The acyl carrier protein of Halobacteria poses a problem of mixed chemistry. The site considered here is largely helical and crowded with aspartates and glutamates, with hydrophobic side chains among them. A binder must cover the greasy parts without stripping the carboxylates of water and leaving them unpaired.

Target: MSDNIGTAVDEIVSDRLQLDADAFDDETSFEEDLDAESLDIVELAEAVEATLGVHIPDDDLAELGTVGAFKEYVENHTE

Starting binder, a minibinder of 82 residues: SREIIRKIEKVIRKFIKYTKRSEEGYKAAVARIKAEAARTGDIALAEKKLKEAEELYIITQKLLKEALIYETTKLLAALAAQ

This is the structural model for those sequences.
Amino acid sequence: MSDNIGTAVDEIVSDRLQLDADAFDDETSFEEDLDAESLDIVELAEAVEATLGVHIPDDDLAELGTVGAFKEYVENHTE
Amino acid sequence: SREIIRKIEKVIRKFIKYTKRSEEGYKAAVARIKAEAARTGDIALAEKKLKEAEELYIITQKLLKEALIYETTKLLAALAAQ
């Protein structure tokens, strides 16, 4: 069974922000659509780094404003 | 206002929750790494993984504290302006 990085990130976002799977998509903004705070973003980054083994520097994290941008970053940095 | 005070309470509650979850996750990661090393005998891999787990834990705790200070300072300034 192959793993999908995008699916794994979706599951982490759903679990850590307590959201139903249909509450967001790749175009969803953390701040504007989900009212996420700085603490929530740190929480997501920690979970993604711990689960998927990717490192996300603070400066890069600040640029990842949507679920899709987050997924793309992780996909590009998990090799 | 009541709204700002409620936001401050929410931020503090999230900080406590996320800090505790990060600590528990770190302890669980350490336990898993040590168990794997005991099973495989690969000490070099275990040392690398333990260092990575510790670094992630330390930076996460630091970032959570910084986020708490940032959010609460912003909200307290808004409250004082009312």
């Amino acid at each position: 069974m192959s793993d999908n990085i995008g699916t794994a990130v979706d599951e982490i976002v759903s679990d850590r922000l307590q959201l139903d799977a249909d509450a967001f998509d790749d175009e969803t903004s953390f701040e504007e659509d989900l009212d996420a705070e700085s603490l929530d973003i740190v929480e997501l980054a920690e979970a993604v780094e711990a689960t998927l083994g990717v490192h996300i520097p603070d400066d890069d994290l600040a640029e990842l404003g949507t679920v899709g941008a987050f997924k793309e970053y992780v996909e590009n940095h998990t090799e | 206002s009541r709204e700002i005070i409620r936001k401050i309470e929410k931020v503090i509650r999230k900080f406590i929750k996320y800090t505790k979850r990060s600590e528990e996750g770190y302890k669980a990661a350490v336990a898993r790494i040590k168990a794997e090393a005991a099973r495989t005998g690969d000490i070099a891999l275990a040392e690398k993984k333990l260092k990575e787990a510790e670094e992630l834990y330390i930076i996460t705790q630091k970032l959570l504290k910084e986020a708490l200070i940032y959010e609460t300072t912003k909200l307290l300034a808004a409250l004082a302006a009312q």

All structures and effects described here are computed, and none has been confirmed by experiment.

The binder presents two helices. On the first, K14 pairs with target E37 and D40, while V11, F15 and Y18 gather around target L39. The second runs from L56, near target E49, to E71, at target S38. Each step makes substitutions in the incumbent, the best binder so far, and is judged against it.

With V11Q/S22G/L68I, the binder is predicted to bind about as readily as before. Q11 trades a hydrophobic contact with target L39 for a hydrogen bond to target E37, perhaps an even exchange. Positions 22 and 68 hardly reach the target in either form. The starting design stays the incumbent.

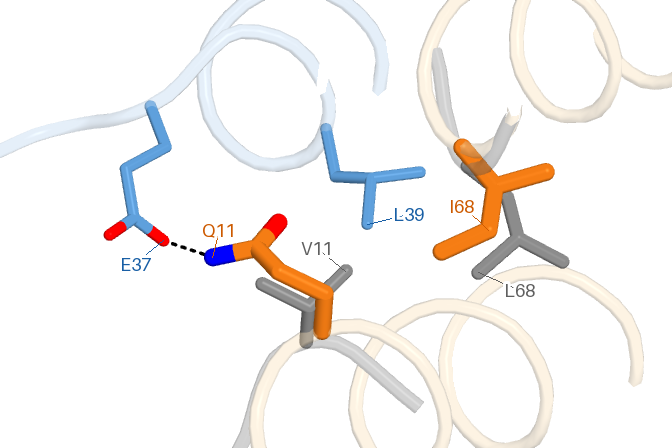
V11Q and L68I with target E37 and L39; old side chains are gray, new ones orange and target residues blue. These views use one predicted model apiece and draw its polar contacts as dashes; the text follows the consensus of the predictions, so the two can differ.

Upon Y18E/L63V, the complex is predicted to form far less readily. The variant has no reliable placement, so only the old contacts can guide us. Y18 lies against target L39, D40 and E43 and hydrogen-bonds to D40, an awkward setting for another carboxylate. Valine may also be too short to follow L63 to target V42 and D58.

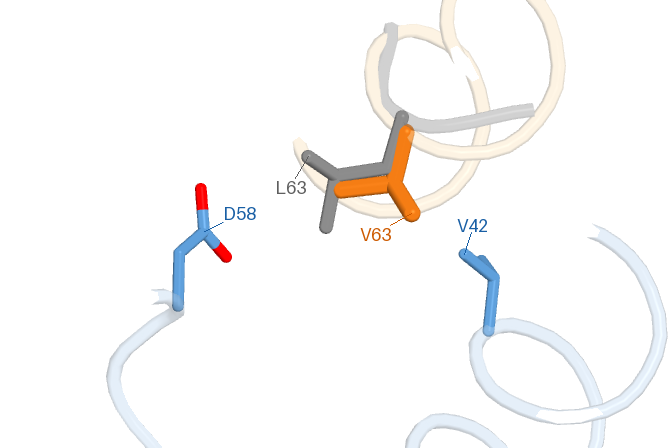
L63V near target V42 and D58, with the variant laid onto the earlier pose.

When R21M/A67V is present, the predicted hold loosens greatly, again without a dependable pose. Methionine cannot keep the salt bridge from R21 to target E43, although it removes a like charge beside target R16. A67 sits against target S38 and L39, where a branched side chain may be crowded.

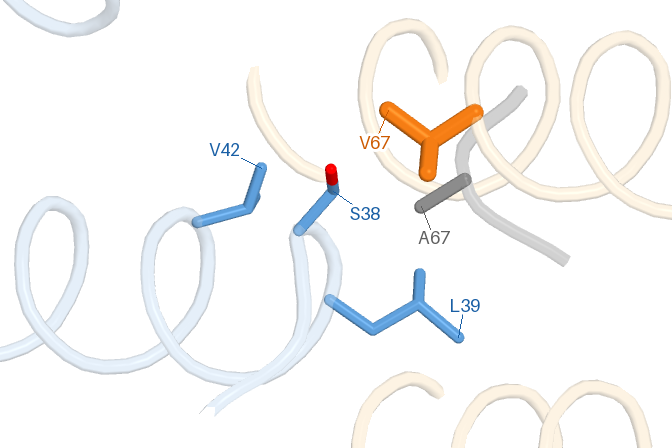
A67V with target S38, L39 and V42.

I59R/T60N/L63R leaves the design a stronger binder in the prediction. I59 has no steady contact, whereas R59 forms a salt bridge with target E49 and a hydrogen bond to target H55. R63 keeps leucine's contact with target V42, pairs with target E49 and D58, and hydrogen-bonds to the backbone of target I56. Binder N60 and S22 hydrogen-bond to target E46, while V11 and L64 ease away from target L39.

Arginine plausibly suits this patch because its stem can cover a hydrophobic group while its tip reaches carboxylates. The three substitutions share the credit, and this variant becomes the incumbent.

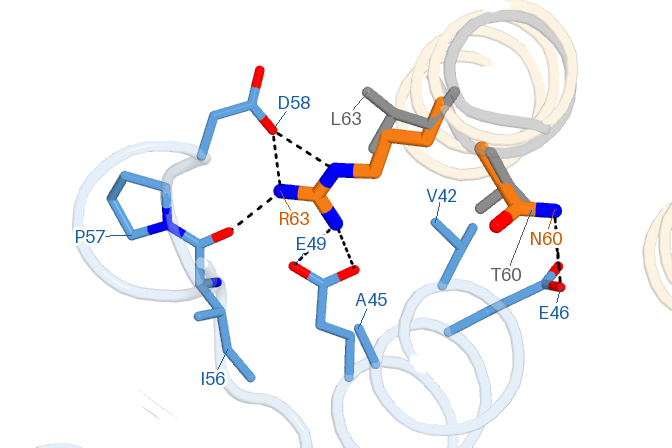
L63R and T60N among target V42, E46, E49, I56 and D58.

The thing to know about R21Y/A67V/E71T is that it greatly weakens the predicted interaction. Y21 only grazes target E43, and T71 loses the hydrogen bonds that glutamate makes to the side chain and backbone of target S38. V67 adds contact with target V42, but binder F15 leaves target L39. A new salt bridge from binder K10 to target E37 apparently cannot compensate.

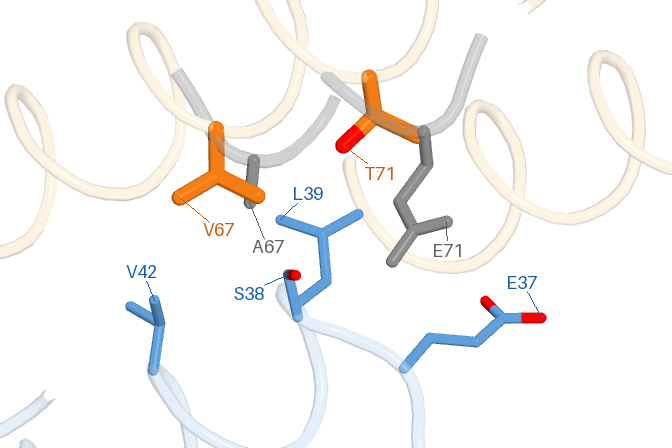
A67V and E71T with target E37, S38, L39 and V42.

Carrying V11F/F15M/Y18K, the binder is expected to bind far less readily, and its position is uncertain. Both aromatic rings that meet target L39 give way to flexible chains, which may cover it poorly. Lysine's charge looks suitable near target D40 and E43, but it does not rescue this combination.

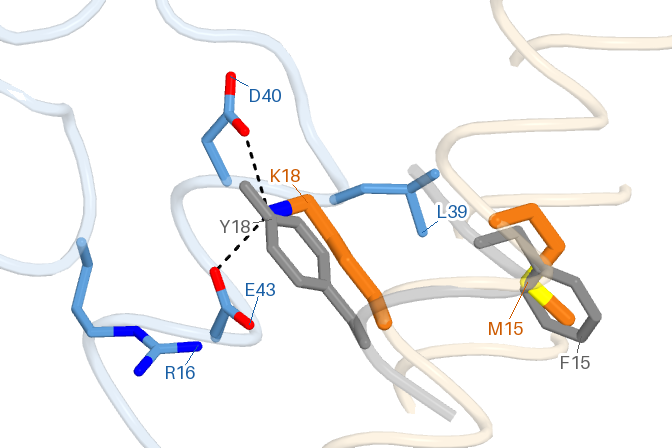
Y18K and F15M with target R16, L39, D40 and E43.

After Y18F/E71N, the modelled complex forms less readily. F18 still rests against target L39 and E43, but has no hydroxyl to offer target D40. The shorter N71 hydrogen-bonds to target S38 but loses the bond to its backbone. Even conservative substitutions can give up polar contacts, though we cannot say which loss matters more.

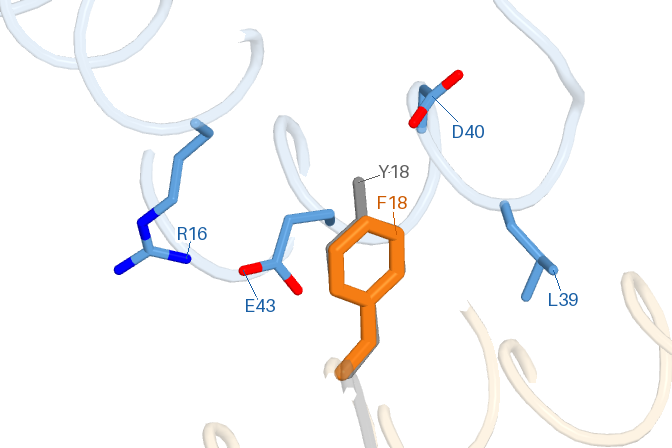
Y18F with target R16, L39, D40 and E43.

Given V11F/Y18D/A67L, the computed hold loosens. The binder shifts, bringing D18 to the backbone of target S38 and L39, near the like charge of target E37. L67 now meets target A62, and F11 finds no steady partner. Binder K14 loses its salt bridges to target E37 and D40, which pass to binder K17 and R21 respectively. The new arrangement seems a poorer fit despite these replacements.

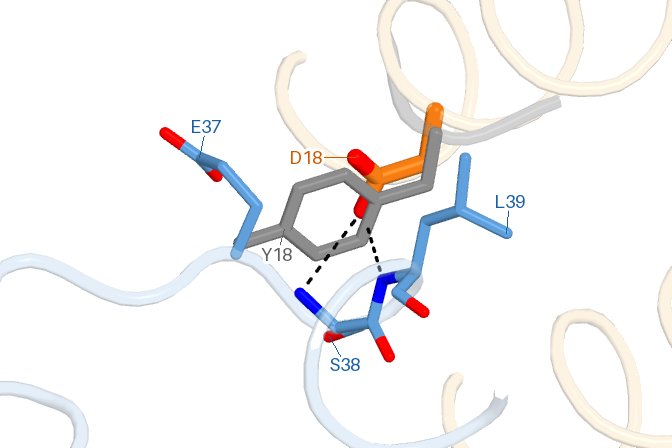
Y18D with target E37, S38 and L39, the old binder laid onto the new pose.

Y18E/R59E makes for a weaker predicted binder. E18 keeps contact with target L39 and E43, but sets a negative charge beside target D40 and E43. E59 replaces the salt bridge to target E49 with a like charge near both E49 and D58. Repulsion on both helices is the likely explanation.

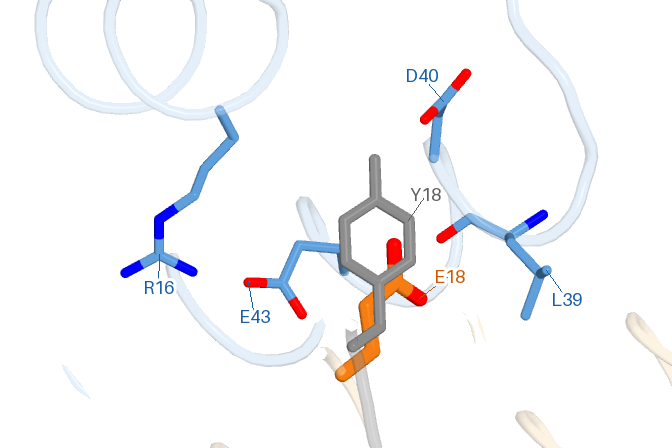
Y18E with target R16, L39, D40 and E43.

The point about K14E/R21T/Y70K is that it weakens the modelled interaction. E14 gives up the salt bridges to target E37 and D40 and faces D40 with a like charge. T21 scarcely reaches target E43. Position 70 has little contact before or after, so the lost charge pairs are the more probable cause.

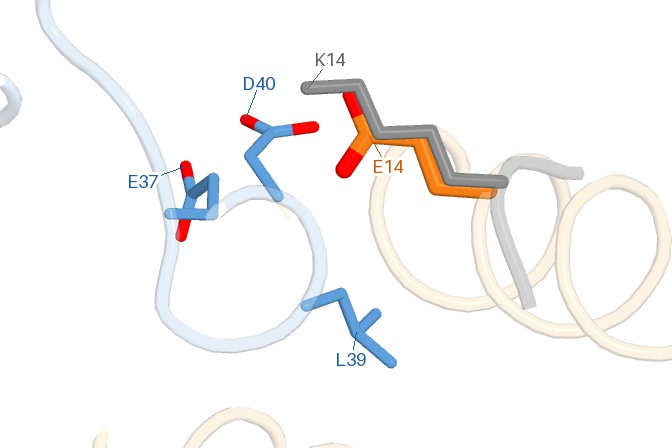
K14E with target E37, L39 and D40.

With K27P/R39K, the binder is predicted to bind more readily. Neither binder position has a steady target contact, before or after. Elsewhere, binder R21 settles against target E43, while binder S22 and N60 lose their hydrogen bonds to target E46. These contacts do not explain the gain. The variant becomes the incumbent.

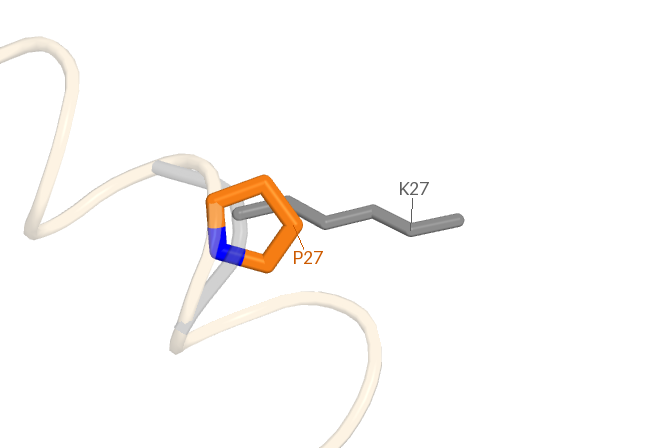
K27P, with no target residue close enough to be drawn.

Upon F15Y/R63Y/A67H, the complex is expected to form far less readily, and no trustworthy pose emerges. Tyrosine cannot reproduce the salt bridges from R63 to target E49 and D58. The other substitutions put polar groups beside target L39, and histidine needs much more room than A67. Any of these could contribute.

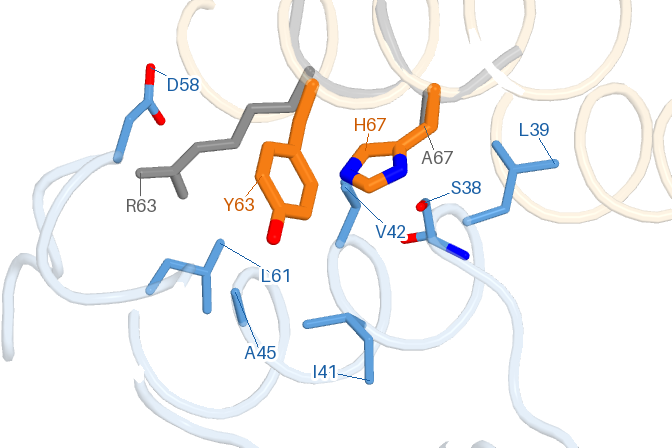
R63Y and A67H near target S38, L39, V42 and D58, with the variant laid onto the earlier pose.

Once K14R/Y18M/N60D is present, the predicted hold loosens sharply. R14 keeps lysine's salt bridges and adds one to target E43. However, M18 cannot keep the hydrogen bond to target D40, binder F15 leaves target L39, and D60 brings a negative charge near target E46 and E49. Binder R21 also gains a salt bridge, to target E46, so extra ion pairs alone are no assurance of improvement.

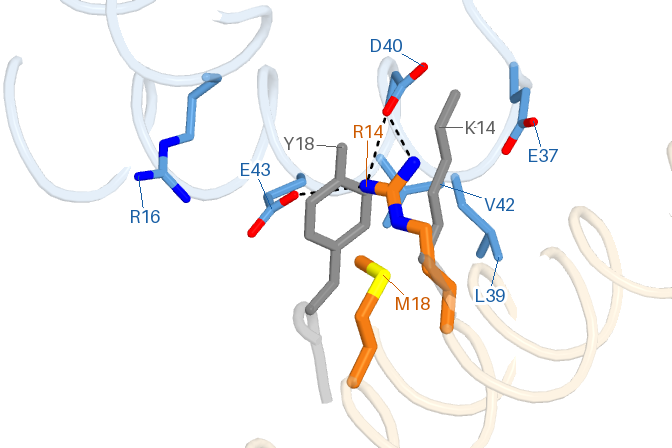
K14R and Y18M with target E37, L39, D40 and E43.

K17H/Y18D/E71T leaves a much weaker binder in the prediction, with no settled placement. K17 has no steady contact to lose. Y18 and E71, however, hydrogen-bond to target D40 and S38 from separate helices, and shortening both may undermine the binder's grip on this end of the site.

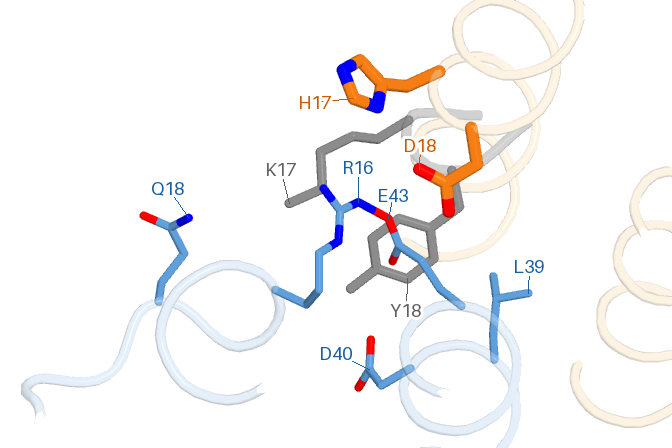
Y18D and K17H with target R16, L39, D40 and E43.

What matters about Y18A/L56V/Y70E is that it greatly weakens the computed interaction. A18 touches target E43 but reaches neither L39 nor D40. V56 loses leucine's contacts with target E46, E49 and A50. E70 gains a hydrogen bond to target S38, apparently a small return for the lost packing.

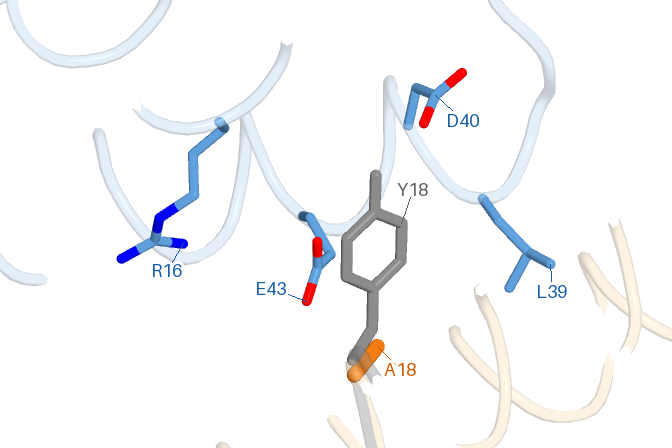
Y18A with target R16, L39, D40 and E43.

Bearing Y18F/R63H/E71V, the binder is predicted to bind far less readily, and its pose is unresolved. F18 and V71 lack the groups that hydrogen-bond to target D40 and S38. Histidine, shorter than arginine and mostly neutral, is unlikely to span target E49 and D58.

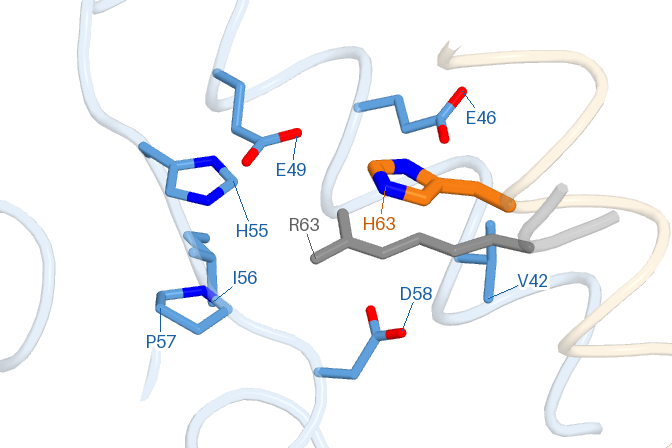
R63H near target V42, E49, I56 and D58, with the variant laid onto the earlier pose.

The best design overall carries I59R/T60N/L63R and K27P/R39K. It is predicted to bind far better than the start, with a confidently modelled interface.

Final binder: SREIIRKIEKVIRKFIKYTKRSEEGYPAAVARIKAEAAKTGDIALAEKKLKEAEELYIRNQKRLKEALIYETTKLLAALAAQ

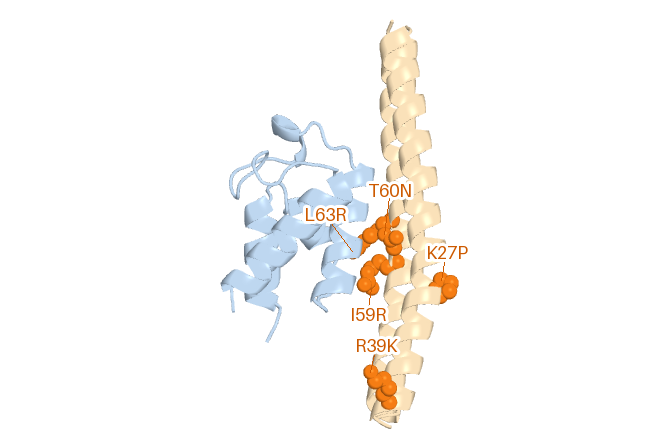
The final complex, target pale blue and binder pale orange, with side chains that differ from the start as orange spheres.

Because substitutions always come in groups, the preferences at single positions are inferences. The predictions favor long, positive side chains facing the target's acids: binder K14 at target E37 and D40, R21 at E43, R59 at E49, and R63 between E49 and D58. They favor hydrophobic cover from binder F15 at target L39, L64 at V42 and L56 near A50, with a small A67 against target S38 and L39.

The favored polar contacts come from binder E71, long enough to hydrogen-bond to the backbone of target S38, and Y18, whose ring covers target L39 while its hydroxyl meets D40. Every variant that replaces this tyrosine fares worse. The predictions argue against acids at binder positions 14, 18, 59 and 60, extra bulk at 67, and shorter side chains at 56 and 71.